# Tuning a nanobody against a PaaI family thioesterase

The target is a PaaI family thioesterase from Phyllobacteriaceae: MSADQSRLDAMKTFLAEAFAPWVKALNIEPVDVSEAGAVFRIPAGDNLARTGGIVCGQALSAIADTVGVLTLIGINDDGRIMTTVDMTTHFMRPVSTGDIEATVTILSNGRRMATARIDIRQVGSPKVCAGATCAYAYMG

The starting nanobody, numbered sequentially along its chain: QVQLVESGGGLVQVGGSLRLSCVVSGSFFGYLDVGWYRQAPGKRREMVADISFDGITKYAGSVKGRFTISRDNAKKTSYLQMNNVKPEDTGVYYCRLIANTGYWGQGTQVTVSS

In silico complex, binder last:
């Protein structure tokens, strides 16, 4: 699986520099990126889980929004500012702590708007546990 | 690998005007606030003006009404318009990208002369 190292570097830098500490505490690791989307690894620990070792829905929603933004930052090299217009998240199966993977698919990326789908699963399982659709608007 | 480059400094007469520019490398410029700071010889670096990513400005009392900060996100540039300059405005002017790691330019000298 190939990666655009320049895009990955931009995503990692933006994550390190532009997000609040609590977002950085999600431990999101960019793995791969292309024009069509990106893959992220999240080693989800107890800090993201409620009692019983289940990653909370708030963390899953924050992961989805964050990886969607990071993907567009990596793909867009034009300085456009985006803001999240809406996000719909579906929690279909419990997500246990451990290695999880978020896959971002860019559904559209125009002049004014972008739409992405985010699928979250346990590493090693083909089953999607949570999904999100995010819409973004470009400002200016 | 973020770089900030200031320009536009130089010699200016008391009461004159000067425009400083700060060009920032990095696709995320538009998401971050920008600040301008200055340092006179023997003094600590002090805030002059800030502009938020969405354009909200804040000024030090000593420059309010005389200086104007602006930004152009498409050009990844911040400007500091200095009007009605005074001798106390002399110093090295730095731009700062306000991020978790502090990013500073190398500075541009402004010297106000009579």
């Amino acid at each position: 699986m190939s990666a655009d190292q320049s895009r990955l570097d931009a995503m990692k830098t933006f994550l390190a520099e532009a997000f609040a500490p609590w977002v950085k505490a999600l431990n999101i690791e960019p793995v791969d990126v292309s024009e069509a989307g990106a893959v992220f690894r999240i080693p989800a620990g107890d800090n993201l889980a409620r009692t019983g070792g289940i990653v909370c829905g708030q963390a899953l929603s924050a992961i989805a929004d964050t990886v969607g933004v990071l993907t567009l930052i990596g793909i867009n090299d034009d300085g456009r500012i985006m803001t999240t217009v809406d996000m719909t998240t579906h929690f279909m199966r419990p997500v246990s702590t451990g290695d999880i993977e978020a896959t971002v698919t860019i559904l559209s990326n125009g002049r004014r708007m972008a739409t992405a789908r985010i699928d979250i699963r346990q590493v090693g399982s083909p089953k999607v546990c949570a999904g999100a659709t995010c819409a973004y608007a470009y400002m200016g | 690998q973020v770089q900030l480059v200031e320009s536009g400094g130089g010699l200016v007469q008391v009461g004159g005007s000067l425009r400083l520019s700060c060009v920032v490398s990095g696709s995320f410029f538009g998401y971050l606030d920008v600040g301008w700071y200055r340092q006179a010889p023997g003094k600590r670096r002090e805030m002059v003006a800030d502009i938020s990513f969405d354009g909200i400005t804040k000024y030090a009392g000593s420059v309010k009404g005389r200086f104007t900060i602006s930004r152009d996100n498409a050009k990844k540039t911040s400007y500091l318009q200095m009007n009605n300059v005074k001798p106390e405005d002399t110093g090295v002017y730095y731009c700062r990208l306000i991020a978790n790691t502090g990013y500073w330019g190398q500075g541009t000298q402004v010297t106000v002369s009579s």

All structures and binding effects here are computed predictions, not measurements.

## Candidate 1

Q: The starting nanobody, our first baseline, has no reliable pose on the target. What does mutating its CDR1 phenylalanine 28 to aspartate do to the interaction?

A: It loosens the predicted interaction. The variant also lacks a reliable pose, so contacts cannot explain why.

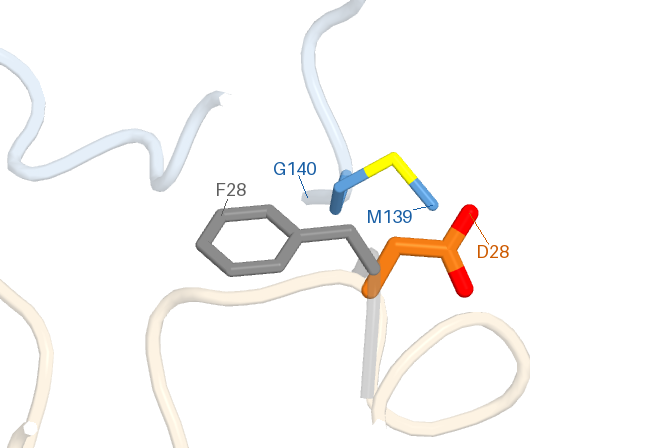
Phenylalanine 28 (gray) to aspartate (orange), with target Met139 and Gly140 (blue) and the old binder overlaid on the new pose. Only one of the repeated predictions is pictured each time, with dashes for its possible hydrogen bonds; some don't hold up in repeat predictions, and the text doesn't count them.

## Candidate 2

Q: In the binder's CDR3, Asn100 has no dependable contacts to inspect. Would mutating asparagine 100 to isoleucine let it outcompete the baseline?

A: No, it is predicted to lose. The pose remains uncertain, as does the reason.

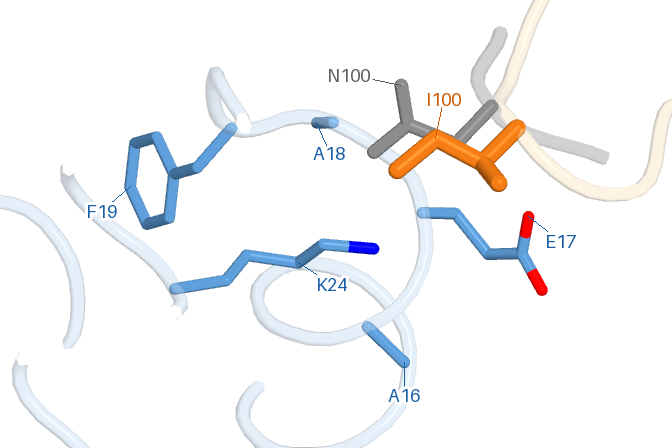
Asparagine 100 to isoleucine, with target Ala16 through Phe19 and Lys24.

## Candidate 3

Q: True or false: mutating that same asparagine 100 to lysine weakens predicted binding.

A: True, it is predicted to bind less tightly, again without a trustworthy pose to interpret. The starting design remains the baseline.

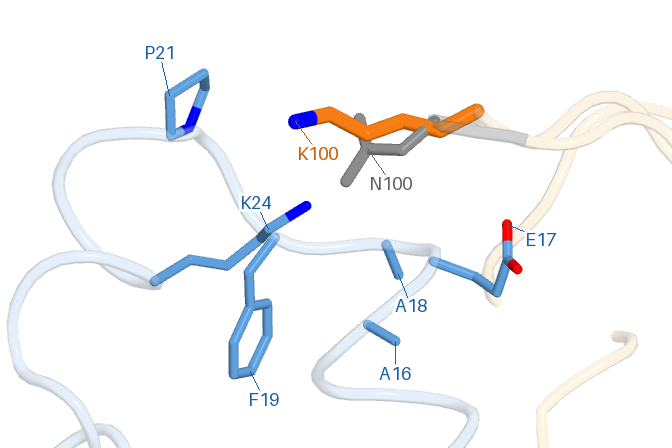
Asparagine 100 to lysine, with target Ala16 through Phe19, Pro21 and Lys24.

## Candidate 4

Q: CDR1's contacts are equally uncertain. Is mutating glycine 26 to phenylalanine and serine 27 to isoleucine likely to make the binder stickier?

A: Yes, it is predicted to be stickier and becomes the baseline. A credible pose emerges, with Phe26 against target Thr13 and Glu17, and Ile27 against target Asp78. The added hydrophobic bulk probably helps seat the loop, though this comparison cannot divide the credit.

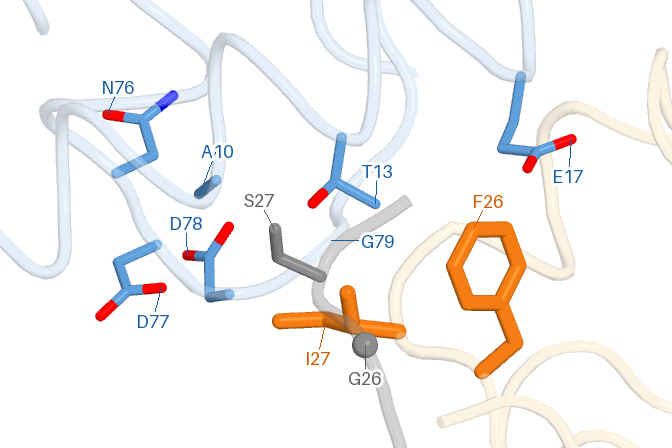
Glycine 26 to phenylalanine and serine 27 to isoleucine, with target residues including Thr13, Glu17 and Asp78.

## Candidate 5

Q: Binder Leu32 rests on target Ala18. What does mutating leucine 32 to phenylalanine do to the interaction?

A: It tightens the modelled interaction and is kept. Phe32 reaches target Glu17 as well as Ala18, while binder Phe26 lets go of Glu17. A broad, flat ring may cover this stretch of helix better than a branched side chain.

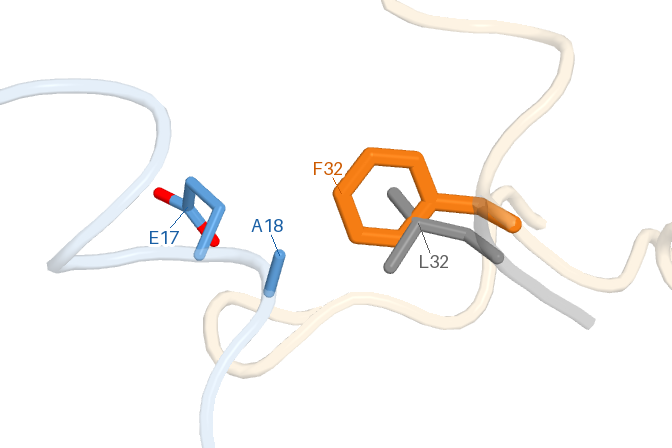
Leucine 32 to phenylalanine, with target Glu17 and Ala18.

## Candidate 6

Q: Binder Phe28 now nestles against target Ala10, Phe14 and Ile73. Would a phenylalanine 28 to tryptophan variant outcompete the baseline?

A: No, it is expected to lose, so Phe28 stays. Tryptophan touches the same residues, and binder Ile27 gains target Asp77. The contacts do not explain the loss, but the larger ring may fit this hydrophobic patch less comfortably.

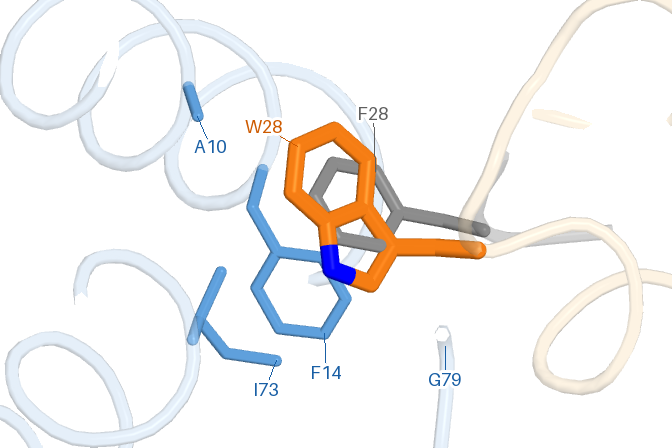
Phenylalanine 28 to tryptophan, with target Ala10, Phe14, Ile73 and Gly79.

## Candidate 7

Q: Binder Ile27 leans on Asp78 in a target loop. True or false: reverting isoleucine 27 to serine weakens predicted binding.

A: True, the computed grip loosens, and Ile27 stays. Serine only grazes target Gly79, suggesting that isoleucine's bulk supplies useful packing even beside an acidic residue.

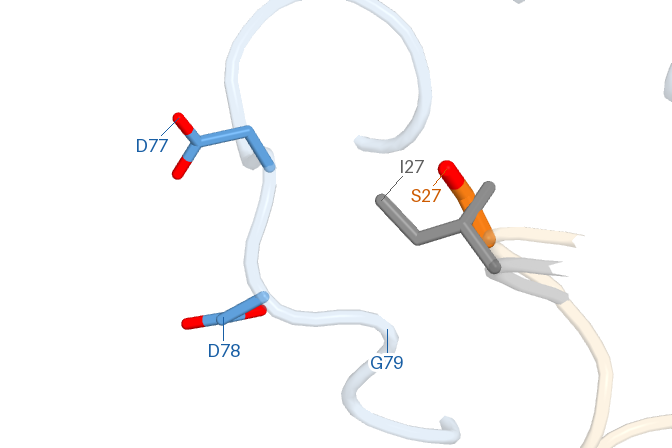
Isoleucine 27 to serine, with target Asp77, Asp78 and Gly79.

## Candidate 8

Q: Ala99 in CDR3 touches target Glu17. Is mutating alanine 99 to threonine likely to make the binder stickier?

A: Yes, predicted binding improves, making this the baseline. Thr99 keeps the packing and adds a hydrogen bond to Glu17, while binder Ile27 picks up target Asp77. Pairing a hydroxyl donor with the carboxylate plausibly accounts for the gain.

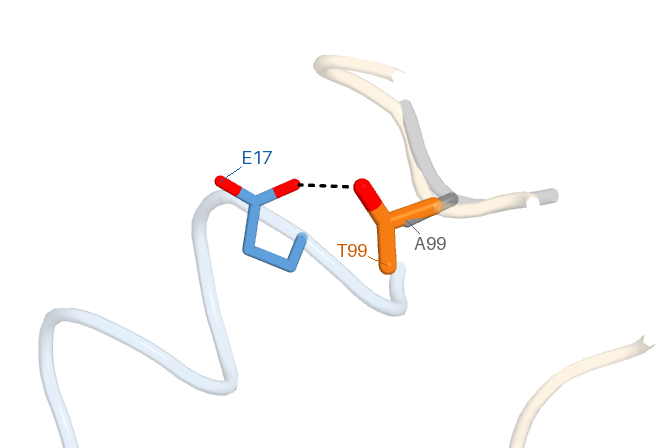
Alanine 99 to threonine, with target Glu17.

## Candidate 9

Q: Binder Phe28 contacts target Ala10, Phe14 and Ile73, while binder Phe32 covers target Glu17 and Ala18. What does mutating phenylalanine 28 to tyrosine and phenylalanine 32 to isoleucine do?

A: The pair greatly loosens the predicted interaction and is dropped. No reliable pose survives. A hydroxyl in a hydrophobic patch, the missing ring at 32, or both could be responsible.

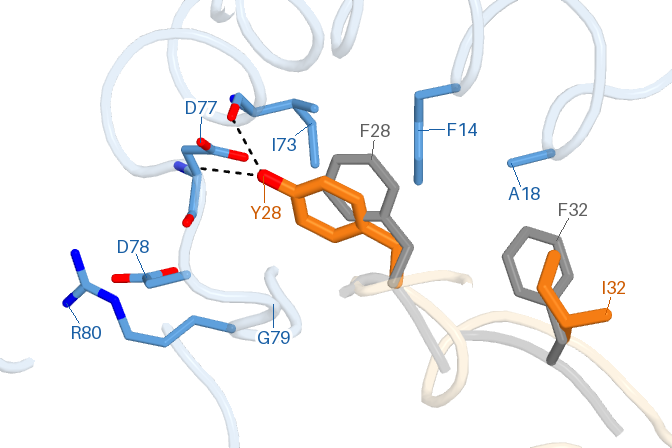
Phenylalanine 28 to tyrosine and phenylalanine 32 to isoleucine, with target residues including Phe14, Ala18 and Ile73.

## Candidate 10

Q: Tyr103 in CDR3 lies against target Glu17 and hydrogen-bonds to it. Would a tyrosine 103 to arginine variant outcompete the baseline?

A: No, it is predicted to lose, so Tyr103 stays. Arginine forms a salt bridge with Glu17, and binder Thr101 gains packing there. The charge pair may not repay the cost of shedding water and losing tyrosine's ring contact.

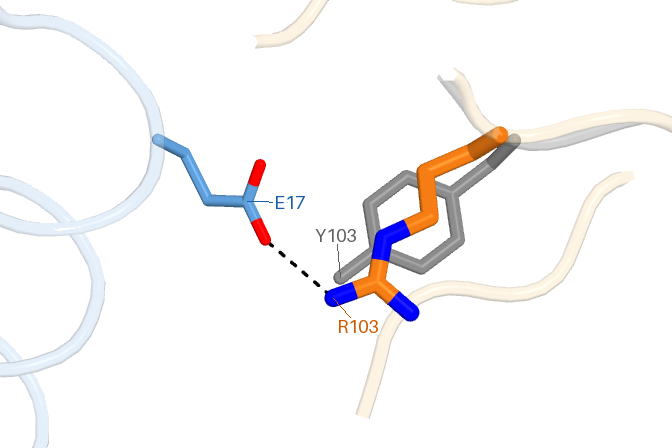
Tyrosine 103 to arginine, with target Glu17.

## Candidate 11

Q: Gly30 in CDR1 just brushes target Ile81. True or false: mutating glycine 30 to serine weakens predicted binding.

A: False; modelled binding is roughly equal, and the baseline stands. Ser30 hydrogen-bonds to the backbone of target Gly79, and the pose shifts. Binder Phe26 gains target Ala10 and Phe14, binder Ile27 trades target Asp77 and Asp78 for Ala10, and binder Tyr31 loses its hydrogen bond to target Arg80's backbone. Gains and losses seem to cancel.

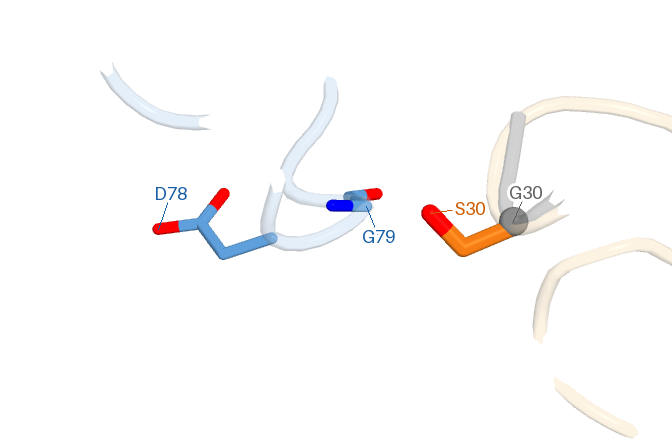
Glycine 30 to serine, with target Asp78 and Gly79 and the old binder overlaid on the new pose.

## Candidate 12

Q: Binder Phe28 sits on the target's Ala10, Phe14 and Ile73, and binder Phe32 on its Glu17 and Ala18. Is mutating phenylalanine 28 to methionine and phenylalanine 32 to valine likely to make the binder stickier?

A: No, it is predicted to be far less sticky and is discarded. The pose becomes uncertain. Both replacements are hydrophobic, so size or aromatic shape probably matters at one or both positions.

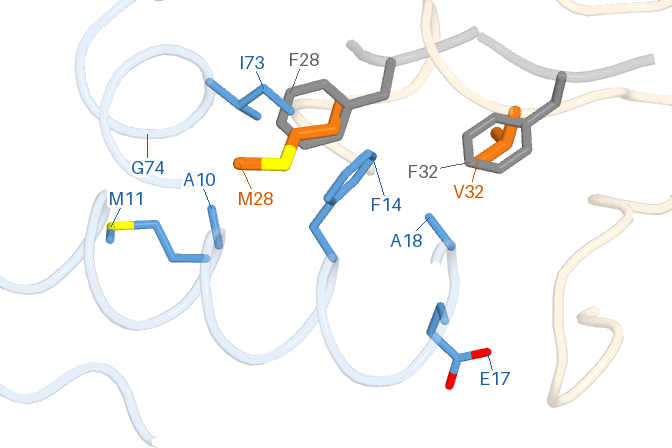
Phenylalanine 28 to methionine and phenylalanine 32 to valine, with target residues including Ala10, Phe14, Glu17, Ala18 and Ile73.

## Candidate 13

Q: Gly55 in CDR2 makes no lasting target contact, while Thr101 in CDR3 hydrogen-bonds to target Glu17 through backbone and side chain. What does mutating glycine 55 to aspartate and threonine 101 to serine do?

A: Nothing notable; the predicted interaction holds, and neither mutation is kept. Asp55 finds no steady partner, and Ser101 preserves the bonds, suggesting that threonine's methyl group matters little here.

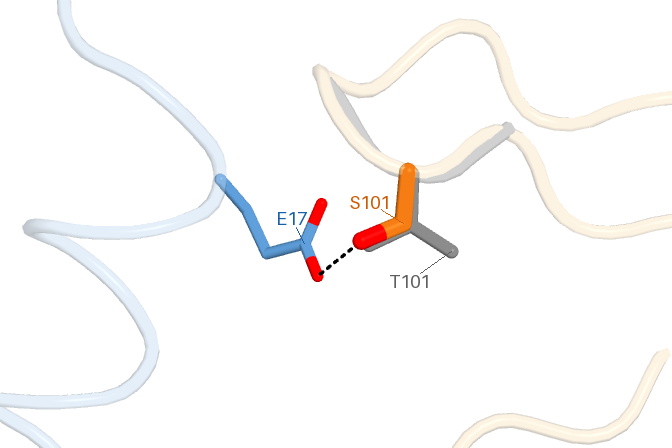
Threonine 101 to serine, with target Glu17.

## Candidate 14

Q: Binder Phe26 touches target Thr13, and binder Ile27 lies along target Asp77, Asp78 and Gly79. Would a variant reverting phenylalanine 26 to glycine and isoleucine 27 to serine outcompete the baseline?

A: No, it is expected to lose heavily, so the baseline stands. Gly26 has no stable contact, and Ser27 keeps only Asp77. Binder Phe28 trades target Ala10 for Thr13, binder Phe32 gains target Phe14, and binder Tyr31 stops packing against target Arg80. Reverting position 27 alone cost less, albeit on an earlier baseline, suggesting that Phe26 also contributes.

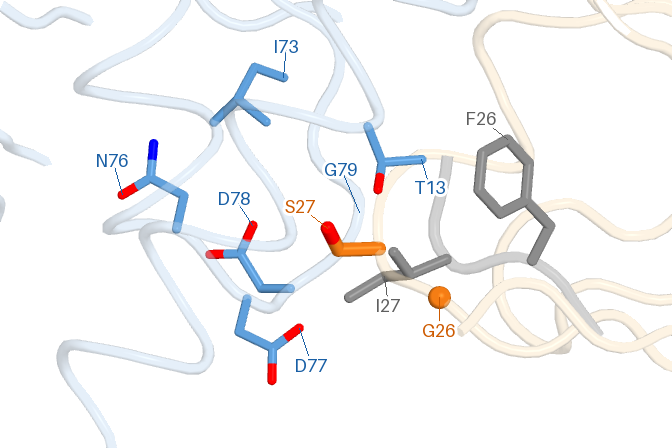
Phenylalanine 26 to glycine and isoleucine 27 to serine, with target residues including Thr13 and Asp77 through Gly79.

## Candidate 15

Q: Binder Asn100's side chain hydrogen-bonds to the backbone of target Ala16, Glu17 and Phe19. Asn100 also packs against Glu17, and its backbone bonds to that residue's backbone and side chain. True or false: mutating asparagine 100 to tyrosine weakens predicted binding.

A: True, computed binding is far weaker, and Asn100 stays. Tyrosine rests against target Glu17 and Pro21, but of the hydrogen bonds only the backbone-to-backbone link survives. A compact amide appears to suit this site, which may also explain the isoleucine and lysine results.

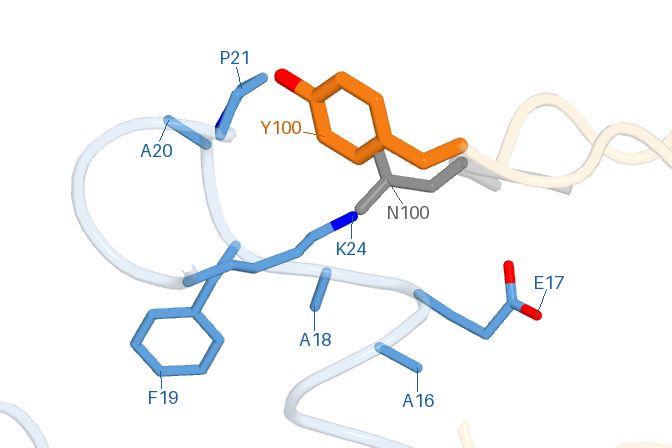
Asparagine 100 to tyrosine, with target Ala16 through Pro21 and Lys24.

## Candidate 16

Q: Tyr31 in CDR1 packs against target Phe14, Ile73, Arg80 and Ile81, and hydrogen-bonds to the backbone of Arg80 and Met82. Is mutating tyrosine 31 to isoleucine likely to make the binder stickier?

A: No, it is modelled as far less sticky, so Tyr31 stays. Isoleucine retains only Phe14 and Ile81, and binder Phe28 loses target Ala10. The site probably needs tyrosine's reach and its hydrogen-bonding tip.

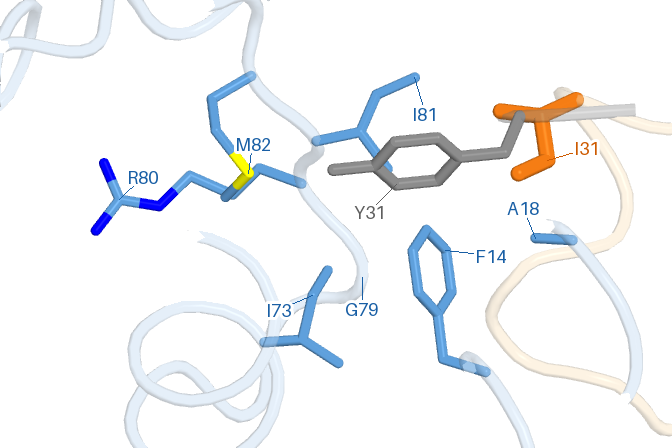
Tyrosine 31 to isoleucine, with target residues including Phe14, Ile73, Arg80, Ile81 and Met82.

## What this target wants

Candidate 8 is the best design, with far better predicted binding than the start and a moderately confident interface. It carries glycine 26 to phenylalanine, serine 27 to isoleucine, leucine 32 to phenylalanine and alanine 99 to threonine.

Its sequence: QVQLVESGGGLVQVGGSLRLSCVVSFIFFGYFDVGWYRQAPGKRREMVADISFDGITKYAGSVKGRFTISRDNAKKTSYLQMNNVKPEDTGVYYCRLITNTGYWGQGTQVTVSS

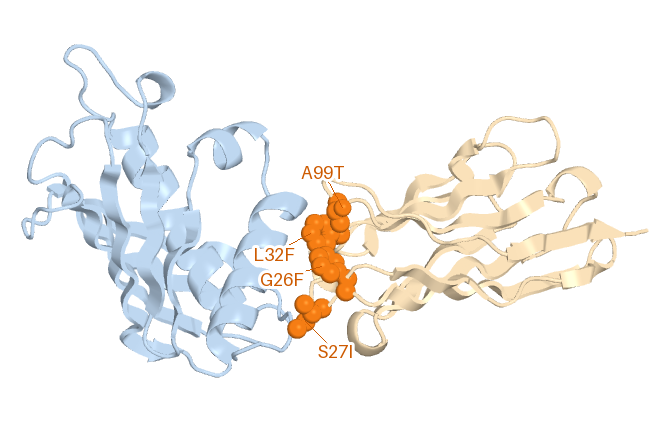
The final complex, with the target pale blue, the binder pale orange and side chains that differ from the start as orange spheres.

The predictions favor a bulky, largely aromatic CDR1. Binder Phe26 and Phe32 cover the target helix at Thr13, Glu17 and Ala18, while binder Ile27 lines the target loop around Asp78. Binder Phe28 and Tyr31 share the hydrophobic patch at target Phe14 and Ile73, with tyrosine's hydroxyl also bonding to nearby target backbone.

In CDR3, they favor neutral hydrogen-bond donors around target Glu17: hydroxyls at binder positions 99, 101 and 103, and asparagine at 100 to engage the target backbone. Serine appears acceptable at 101.

They argue against shrinking binder positions 26 and 27, replacing Phe28 alone or together with Phe32, giving up Tyr31 or Asn100, and trading Tyr103 for a salt bridge.